# Mutating a nanobody against a Niastella caeni protein

The target is the Fibrobacter succinogenes major paralogous domain-containing protein from Niastella caeni.

Target sequence: MLHSNKQAYQLRLLKLLTFIVLGSYCLTACGQNKGAKSNSGDNELTGITMGTQVWAATNLDVVTFRNGDPIPEVKSNEEWEKAGKEGKPAWCYYENDAAKGKTYGRMYNWHAVNDARGLAPKGWHVPSNEEWIALENHVGVPVAGLRLKCDKGWMANGNGENFNNFCIPAGGYRDRNGRFHGASEFIYISGTTEEKDQKTNKLFIWGRGIQFENKDMMRCGLDKEFGLYVRCIKDSL

Starting nanobody, numbered sequentially along the chain: QVQLVESGGALVQPGGSLRLSCAASGFTVSEYNMRWYRQAPGKEREWVAGMSYTGDTPSYEDSVKGRFTISRDDARNTVYLQMNSLKPEDTAVYYCNVVSENYYWGQGTQVTVSS

Predicted complex (target, then binder):
């Protein structure tokens, strides 16, 4: 369990240890899988303006790096665990079900996120922890989860406001042993910021979590061998 | 290391009451969402109740609302599920759950409601 000191600072001192209008390409948040296309060249994601930032309208769903090299799809639990241990990039759909990919996007391990060939399309990048914080400040830190969640697909009373059509779905995650958890209940989303846990000496990724019960967005220290969703942010002008 | 240990499951008659406990170690229960799930034989595990780390009103699945109450004792690092007006359809193994850096479960405690 890992937390940002800065987030603990604002609301829970010890936690962190808790664009344009959609779819101008008619590739709307719920309707189109832009990541099914090649990630090479001048491809552009649909953007949503959020204050001074422009965020992708959907979770990433590419199958190649920027240079066109394929990212391997890894379905079996054993091969997922092996890819993580061997430092190899991988993607999957939740429960290996392509139909869920239309709503959730694809999950990627850290080795894909951190690959020098570039996971995010040209003109975009995987957000830093600071870029996530700026978004949270823009929408209101105590209510960032409520604001940014989709208005469908979250269990119980967990649906959000889908602010500005941002629509974060309840896509769960894949653990290091290849097992899937938490669809409809929560989502983990990757970032690019690594940090060493001072108590364990293990490296973790600062990402984000949203759970169906909560109005806030949790800052999460995540295992590098998990399968996580990615929501890109546009490069600065 | 995260551990969750459920206790308090028993055989009770319809209309009876039971209190389940979930003793937690390796983390502080007030800092995470704590949840109860149940699994009846041959059925999928289903969410029953949850208590948010933000202090929001606890939430319940519709079939248990008004009969079950989730609560927390921070001094004992323990979460409870008070179950009143028990019905045969409440028969299940009850699990405590936390989501932190990973998805953690206890081993479960059996509740059986029969006459």
């Amino acid at each position: 369990m890992l937390h940002s000191n800065k987030q603990a600072y604002q609301l829970r001192l010890l936690k962190l240890l808790t664009f344009i209008v959609l779819g101008s390409y008619c590739l709307t948040a719920c309707g189109q899988n832009k990541g099914a296309k090649s990630n090479s060249g001048d491809n552009e994601l649909t953007g949503i303006t959020m204050g001074t930032q422009v965020w992708a309208a959907t979770n990433l769903d590419v199958v190649t790096f920027r240079n066109g090299d394929p990212i391997p799809e890894v379905k079996s639990n054993e091969e997922w665990e092996k890819a993580g241990k061997e430092g190899k990039p991988a993607w999957c759909y939740y429960e290996n079900d392509a139909a869920k990919g239309k709503t959730y996007g694809r999950m990627y391990n850290w080795h894909a996120v951190n690959d020098a060939r570039g996971l995010a399309p040209k003109g975009w990048h995987v957000p830093s922890n600071e870029e996530w914080i700026a978004l949270e400040n823009h929408v209101g830190v105590p209510v960032a989860g409520l604001r940014l969640k989709c208005d469908k697909g979250w269990m119980a009373n967990g649906n959000g406001e889908n602010f500005n059509n941002f629509c974060i779905p309840a896509g769960g995650y894949r653990d290091r042993n290849g097992r899937f958890h938490g669809a409809s209940e929560f989502i983990y989303i990757s970032g690019t910021t690594e940090e060493k846990d001072q108590k364990t000496n293990k490296l973790f990724i600062w990402g984000r979590g949203i759970q169906f019960e909560n109005k806030d967005m949790m800052r999460c220290g995540l295992d590098k061998e998990f399968g996580l969703y990615v929501r890109c942010i546009k490069d600065s002008l | 290391q995260v551990q969750l240990v459920e206790s308090g499951g028993a055989l009770v008659q319809p209309g009876g009451s039971l209190r389940l406990s979930c003793a937690a170690s390796g983390f502080t229960v007030s800092e995470y969402n704590m949840r109860w799930y149940r699994q009846a034989p041959g059925k999928e595990r289903e969410w029953v109740a949850g208590m948010s780390y933000t202090g929001d009103t606890p939430s319940y699945e519709d079939s248990v609302k008004g009969r079950f109450t989730i609560s927390r004792d921070d001094a004992r690092n323990t979460v409870y599920l008070q179950m009143n007006s028990l019905k045969p359809e409440d028969t299940a193994v009850y699990y405590c759950n936390v989501v932190s850096e990973n998805y953690y479960w206890g081993q479960g405690t059996q509740v059986t409601v029969s006459s």

All structures and binding effects described here are predicted by computation, and none has been measured.

## S52M + Y53R

The candidate carrying S52M + Y53R ranks worse than the starting nanobody, which remains the parent sequence. In the parent's CDR2, Ser52 hydrogen-bonds to target Asn214, while Tyr53 lies against target Asn214, Asp216 and Met218 and hydrogen-bonds to the aspartate. The candidate has no reliable binding pose, so its new contacts are unknown.

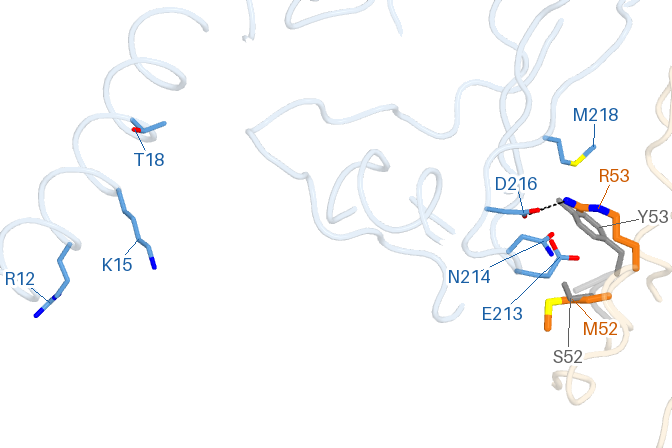
S52M + Y53R near target Asn214, Asp216 and Met218, with old side chains in gray, new ones in orange and target residues in blue. Each close-up shows one of several predicted models, with close polar atoms joined by dashes; the discussion ignores those that don't recur across predictions.

## E31T + S52N

E31T + S52N is predicted to be strongly deleterious. Glu31 in CDR1 has no lasting contact with the target, whereas binder Ser52 bonds to target Asn214. The longer asparagine may fit that spot poorly, but the complex is too uncertain to show this.

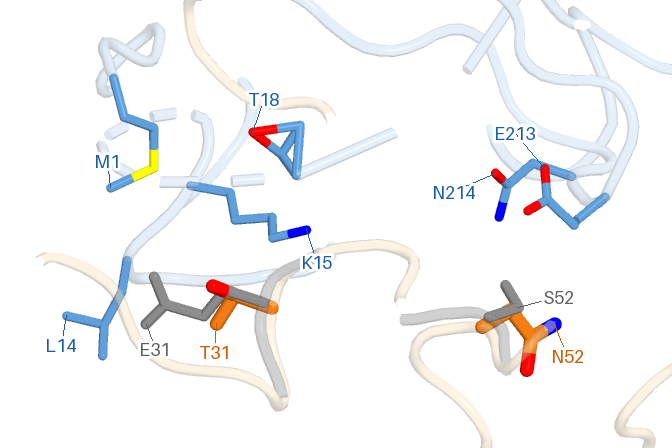
E31T + S52N overlaid on the parent's pose, with target Glu213 and Asn214.

## Y32E + T54K + Y103R

With Y32E + T54K + Y103R, the modelled interface deteriorates sharply. In the parent, Tyr32 contacts target His3, Thr54 only grazes the target, and Tyr103 in CDR3 rests on target Tyr173, His181, Gly182 and Phe186 while hydrogen-bonding to Glu185. All three become charged and no dependable pose results, leaving their separate effects unclear.

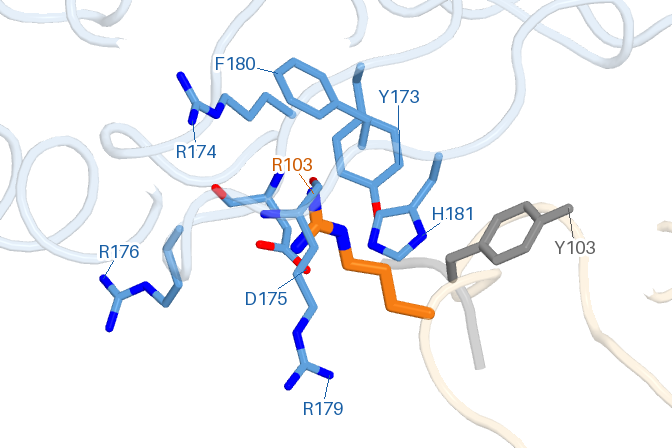
Y103R overlaid on the parent's pose, near target Tyr173, Arg176, Arg179 and His181.

## R35H + N102Q

R35H + N102Q is expected to hurt considerably. Binder Arg35 forms salt bridges with target Glu185 and Glu213, hydrogen-bonds to Gln211 and leans on Phe212. Histidine, shorter and mostly uncharged, probably cannot span those glutamates. Binder Asn102's hydrogen bond to target Tyr173 may also suffer, though the candidate cannot be placed reliably.

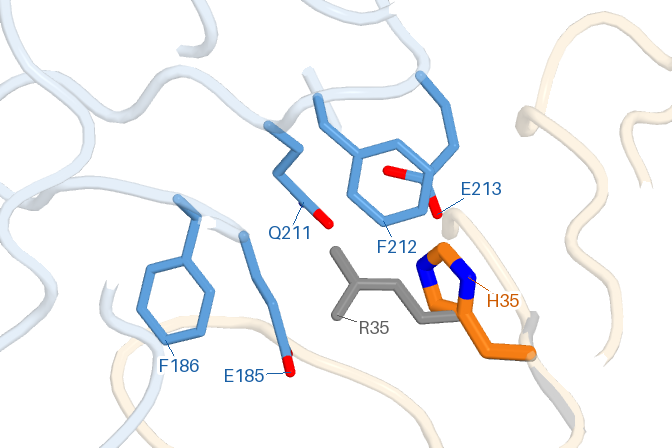
R35H overlaid on the parent's pose, among target Glu185, Gln211, Phe212 and Glu213.

## E31D + N33H + N102F

The combination E31D + N33H + N102F ranks far worse. Binder Glu31 has no stable partner, but Asn33 in CDR1 hydrogen-bonds to target Gln211, Glu213 and Asn214, an arrangement histidine may not reproduce. Phenylalanine at binder position 102 has no hydrogen-bonding side chain. Without a trustworthy pose, either explanation remains an inference.

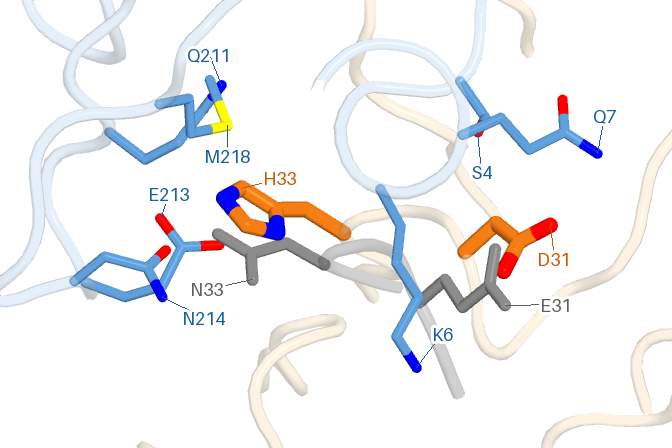
E31D + N33H with target Gln211, Glu213, Asn214 and Met218.

## Y53R + N102G

Y53R + N102G is predicted to be beneficial, and this candidate becomes the parent sequence. Binder Arg53 replaces the tyrosine's hydrogen bond to target Asp216 with a salt bridge and still lies against Met218. Binder Gly102 gives up the asparagine's bond and only brushes target Tyr173 and Tyr188. The nanobody shifts, and its Val99 takes over from Asn33 in packing against target Gln211.

Charge pairing and a more flexible CDR3 could both contribute. Y53R fares worse alongside S52M, so the accompanying mutation appears to matter.

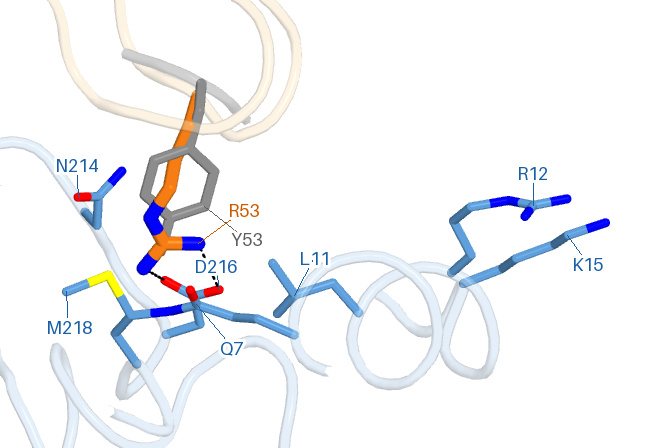
Y53R beside target Asn214, Asp216 and Met218.

## G26Y + R35Y

Adding G26Y + R35Y makes the modelled interface deteriorate greatly. Gly26 in CDR1 has only a marginal contact with target Met1, so the likelier cause is the loss of binder Arg35. Tyrosine offers no charge to target Glu185 and Glu213. No convincing pose emerges.

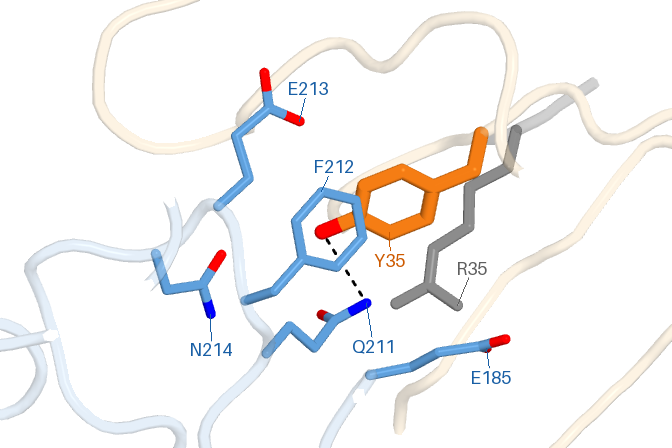
R35Y among target Glu185, Gln211, Phe212 and Glu213.

## S52P + Y103S

With S52P + Y103S, the modelled interface improves, and both mutations enter the parent sequence. Binder Pro52 loses the hydrogen bond to target Asn214. Binder Ser103 keeps the backbone bond to target Tyr173 and the packing against Tyr173 and His181, but lets go of Glu185 and Phe186.

The gains lie elsewhere: binder Tyr32 meets target Met218, binder Val99 adds a backbone hydrogen bond to target Gln211, and binder Glu101 reaches target Cys220. The pair may let the loops settle more closely against the target.

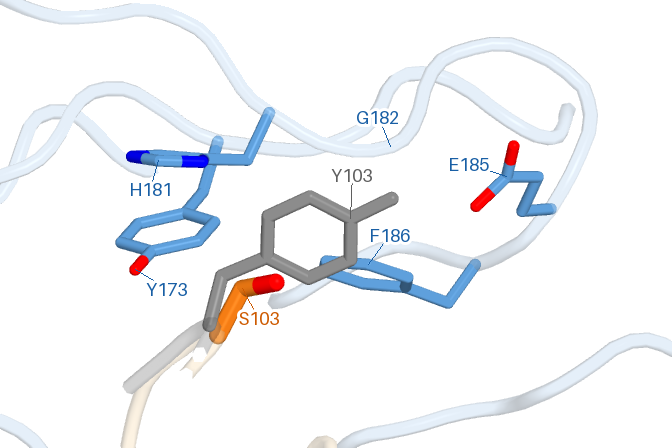
Y103S with target Tyr173, His181, Glu185 and Phe186.

## V99T + S103E

V99T + S103E ranks far worse than the new parent. Binder Thr99 preserves the valine's contacts with target Phe186 and Gln211. Binder Glu103 gains a hydrogen bond to target His181, but brings a negative charge close to target Glu185, whose salt bridge with binder Arg35 disappears. Repulsion is a plausible cause, although a polar threonine against the phenylalanine could also cost something.

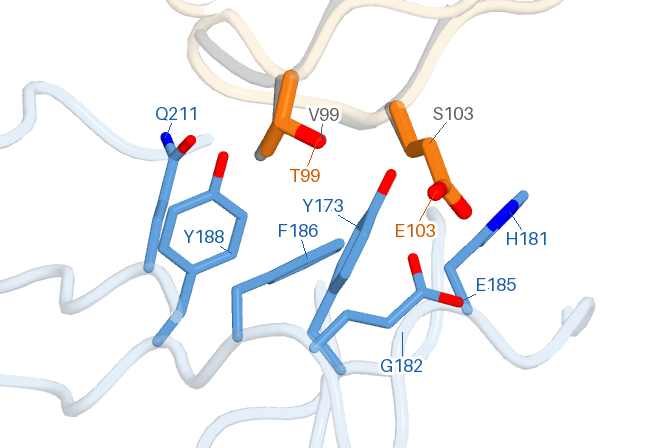
V99T + S103E near target His181, Glu185, Phe186 and Gln211.

## N33P + V99I

The pair N33P + V99I is predicted to be highly deleterious. Binder Pro33 rests against target Gln211 and Glu213 but makes none of the asparagine's hydrogen bonds. Binder Ile99 keeps its backbone bond and trades packing against target Gln211 for Tyr188. Nearby, binder Glu101 leaves target Cys220 and Gly221, and binder Gly102 loses the backbone bond it makes to target Tyr188 in this parent. The extra bulk may displace CDR3.

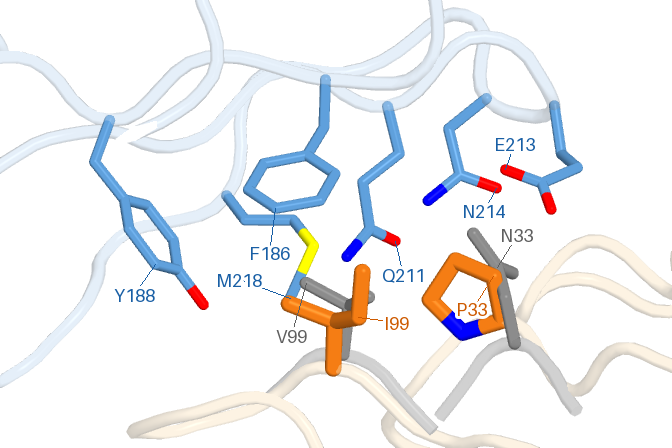
N33P + V99I with target Phe186, Tyr188, Gln211 and Glu213.

## G102P + S103N

G102P + S103N is expected to hurt badly. In the parent, Gly102 and Ser103 use their backbones to hydrogen-bond to target Tyr188 and Tyr173, respectively. Proline restricts the backbone and lacks an amide hydrogen, which could disrupt this stretch, but the candidate's placement is too doubtful to confirm it.

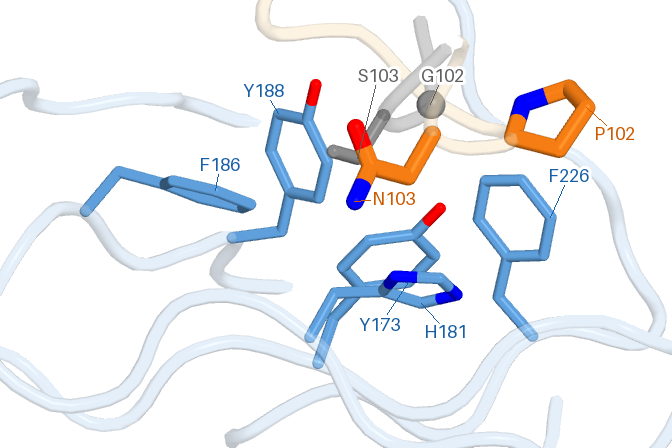
G102P + S103N overlaid on the parent's pose, near target Tyr173, His181 and Tyr188.

## P52H + V99H

Introducing P52H + V99H gives a candidate that ranks far worse. Binder Pro52 hardly reaches target Asn214, while binder Val99 sits against target Phe186 and Gln211. A larger, polar ring may not fit the valine's space, though no reliable pose shows where either histidine goes.

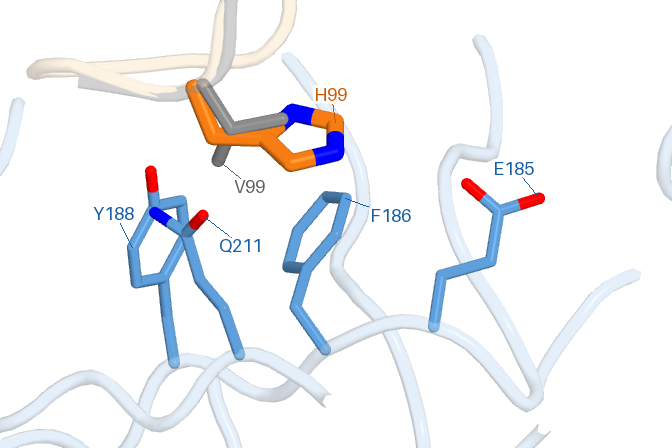
V99H among target Glu185, Phe186, Tyr188 and Gln211.

## Y32W + N33P

Under Y32W + N33P, the modelled interface deteriorates. Binder Trp32 extends the tyrosine's packing from target Met218 to Cys220, and binder Pro33 contacts target Gln211, Glu213 and Met218. Binder Arg35 and Arg53 also gain contacts. These additions apparently do not repay the lost hydrogen bonds of binder Asn33.

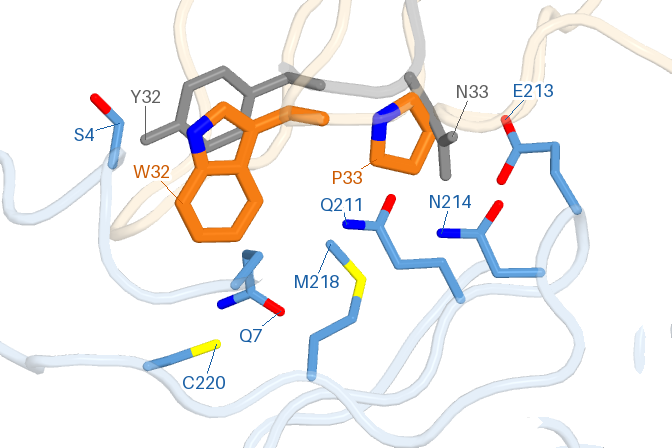
Y32W + N33P with target Gln211, Glu213, Met218 and Cys220.

## Y32T + T54K + P58T

Y32T + T54K + P58T ranks better and is carried forward as the parent sequence. Binder Thr32 gives up the tyrosine's contact with target Met218, and CDR2 positions 54 and 58 have no persistent target contact before or after. Binder Arg53 gains a hydrogen bond to target Asn214, and a backbone bond to target Tyr188 passes from binder Ser100 to Glu101. These indirect changes do not clearly explain the gain.

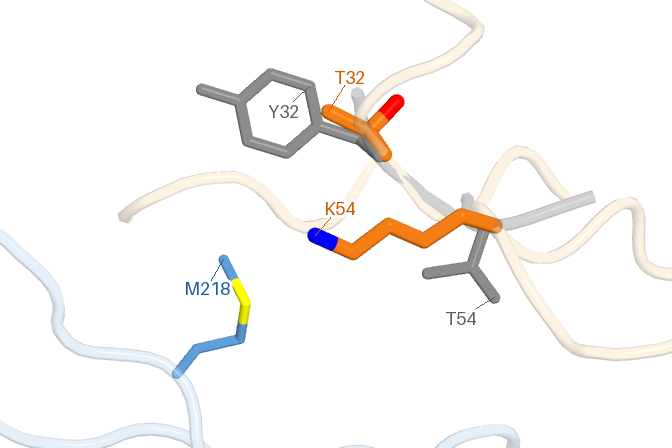
Y32T + T54K shown with target Met218.

## R35F + V99I

R35F + V99I is predicted to be severely deleterious. Phenylalanine cannot reproduce binder Arg35's salt bridges to target Glu185 and Glu213, and isoleucine enlarges a binder residue already touching target Phe186, Tyr188 and Gln211. Either could be responsible, and the binding mode is unresolved.

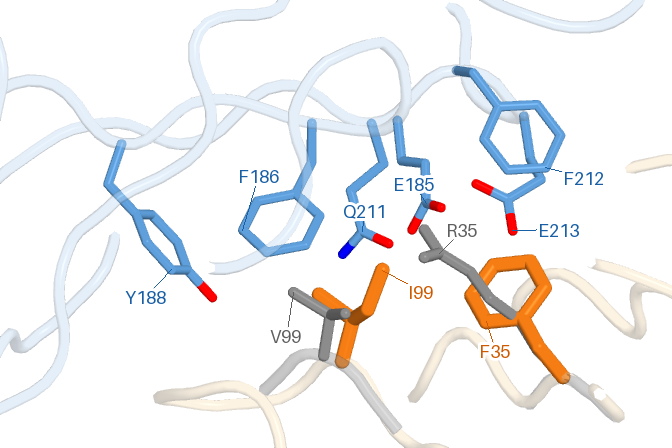
R35F + V99I overlaid on the parent's pose, with target Glu185, Phe186, Gln211 and Glu213.

## P52K + V99F + G102F

Together, P52K + V99F + G102F are expected to hurt substantially. In the parent, Pro52 now rests on target Glu213, Val99 fits against target Phe186, Tyr188 and Gln211, and Gly102 bonds through its backbone to target Tyr188. Two phenyl rings may overcrowd CDR3, but there is no credible pose from which to judge them or the lysine.

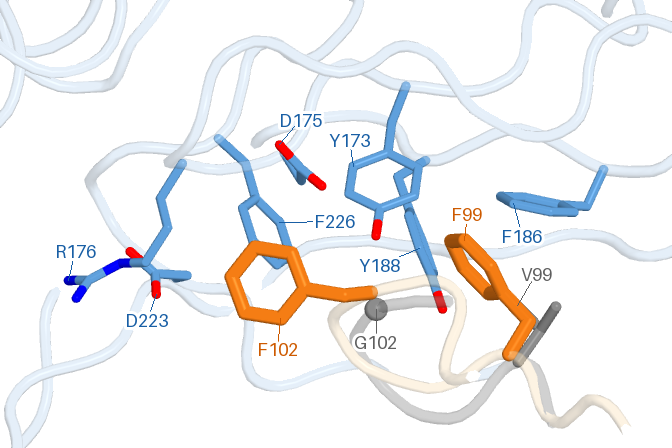
V99F + G102F overlaid on the parent's pose, near target Tyr173, Phe186 and Tyr188.

## The resulting design and what the target favors

The best design combines Y32T + S52P + Y53R + T54K + P58T + N102G + Y103S. It ranks far better than the start, and its interface is predicted with confidence.

Final sequence: QVQLVESGGALVQPGGSLRLSCAASGFTVSETNMRWYRQAPGKEREWVAGMPRKGDTTSYEDSVKGRFTISRDDARNTVYLQMNSLKPEDTAVYYCNVVSEGSYWGQGTQVTVSS

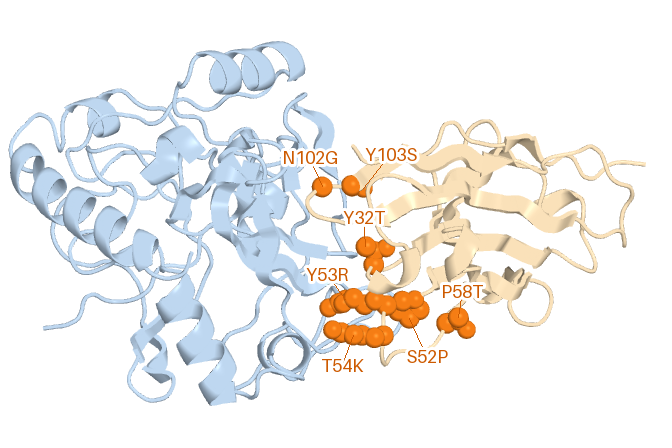
The whole final complex, with the target in pale blue, the binder in pale orange and side chains that differ from the start as orange spheres.

The predictions favor positive charge and hydrogen bonding opposite the target's acidic residues. Binder Arg35 bridges target Glu185 and Glu213, binder Arg53 pairs with target Asp216, and the small amide of binder Asn33 bonds to target Gln211, Glu213 and Asn214. Framework Tyr37 contacts target Glu185, and framework Trp47 covers target Met155 and Phe212, though neither is tested by mutation.

Against the target's aromatic Tyr173, Phe186 and Tyr188, the predictions favor small CDR3 residues that bond through the backbone: Val99, Gly102 and Ser103. Binder Glu101 adds its own backbone bond to target Tyr188 and contacts Cys220 and Gly221.

They disfavor replacing binder Arg35 or Asn33, making position 99 larger or polar, putting a bulky residue or proline at 102, and placing an acid at 103 beside target Glu185. Every candidate carries several mutations, so these preferences for single positions are inferred from the contacts and from recurring patterns.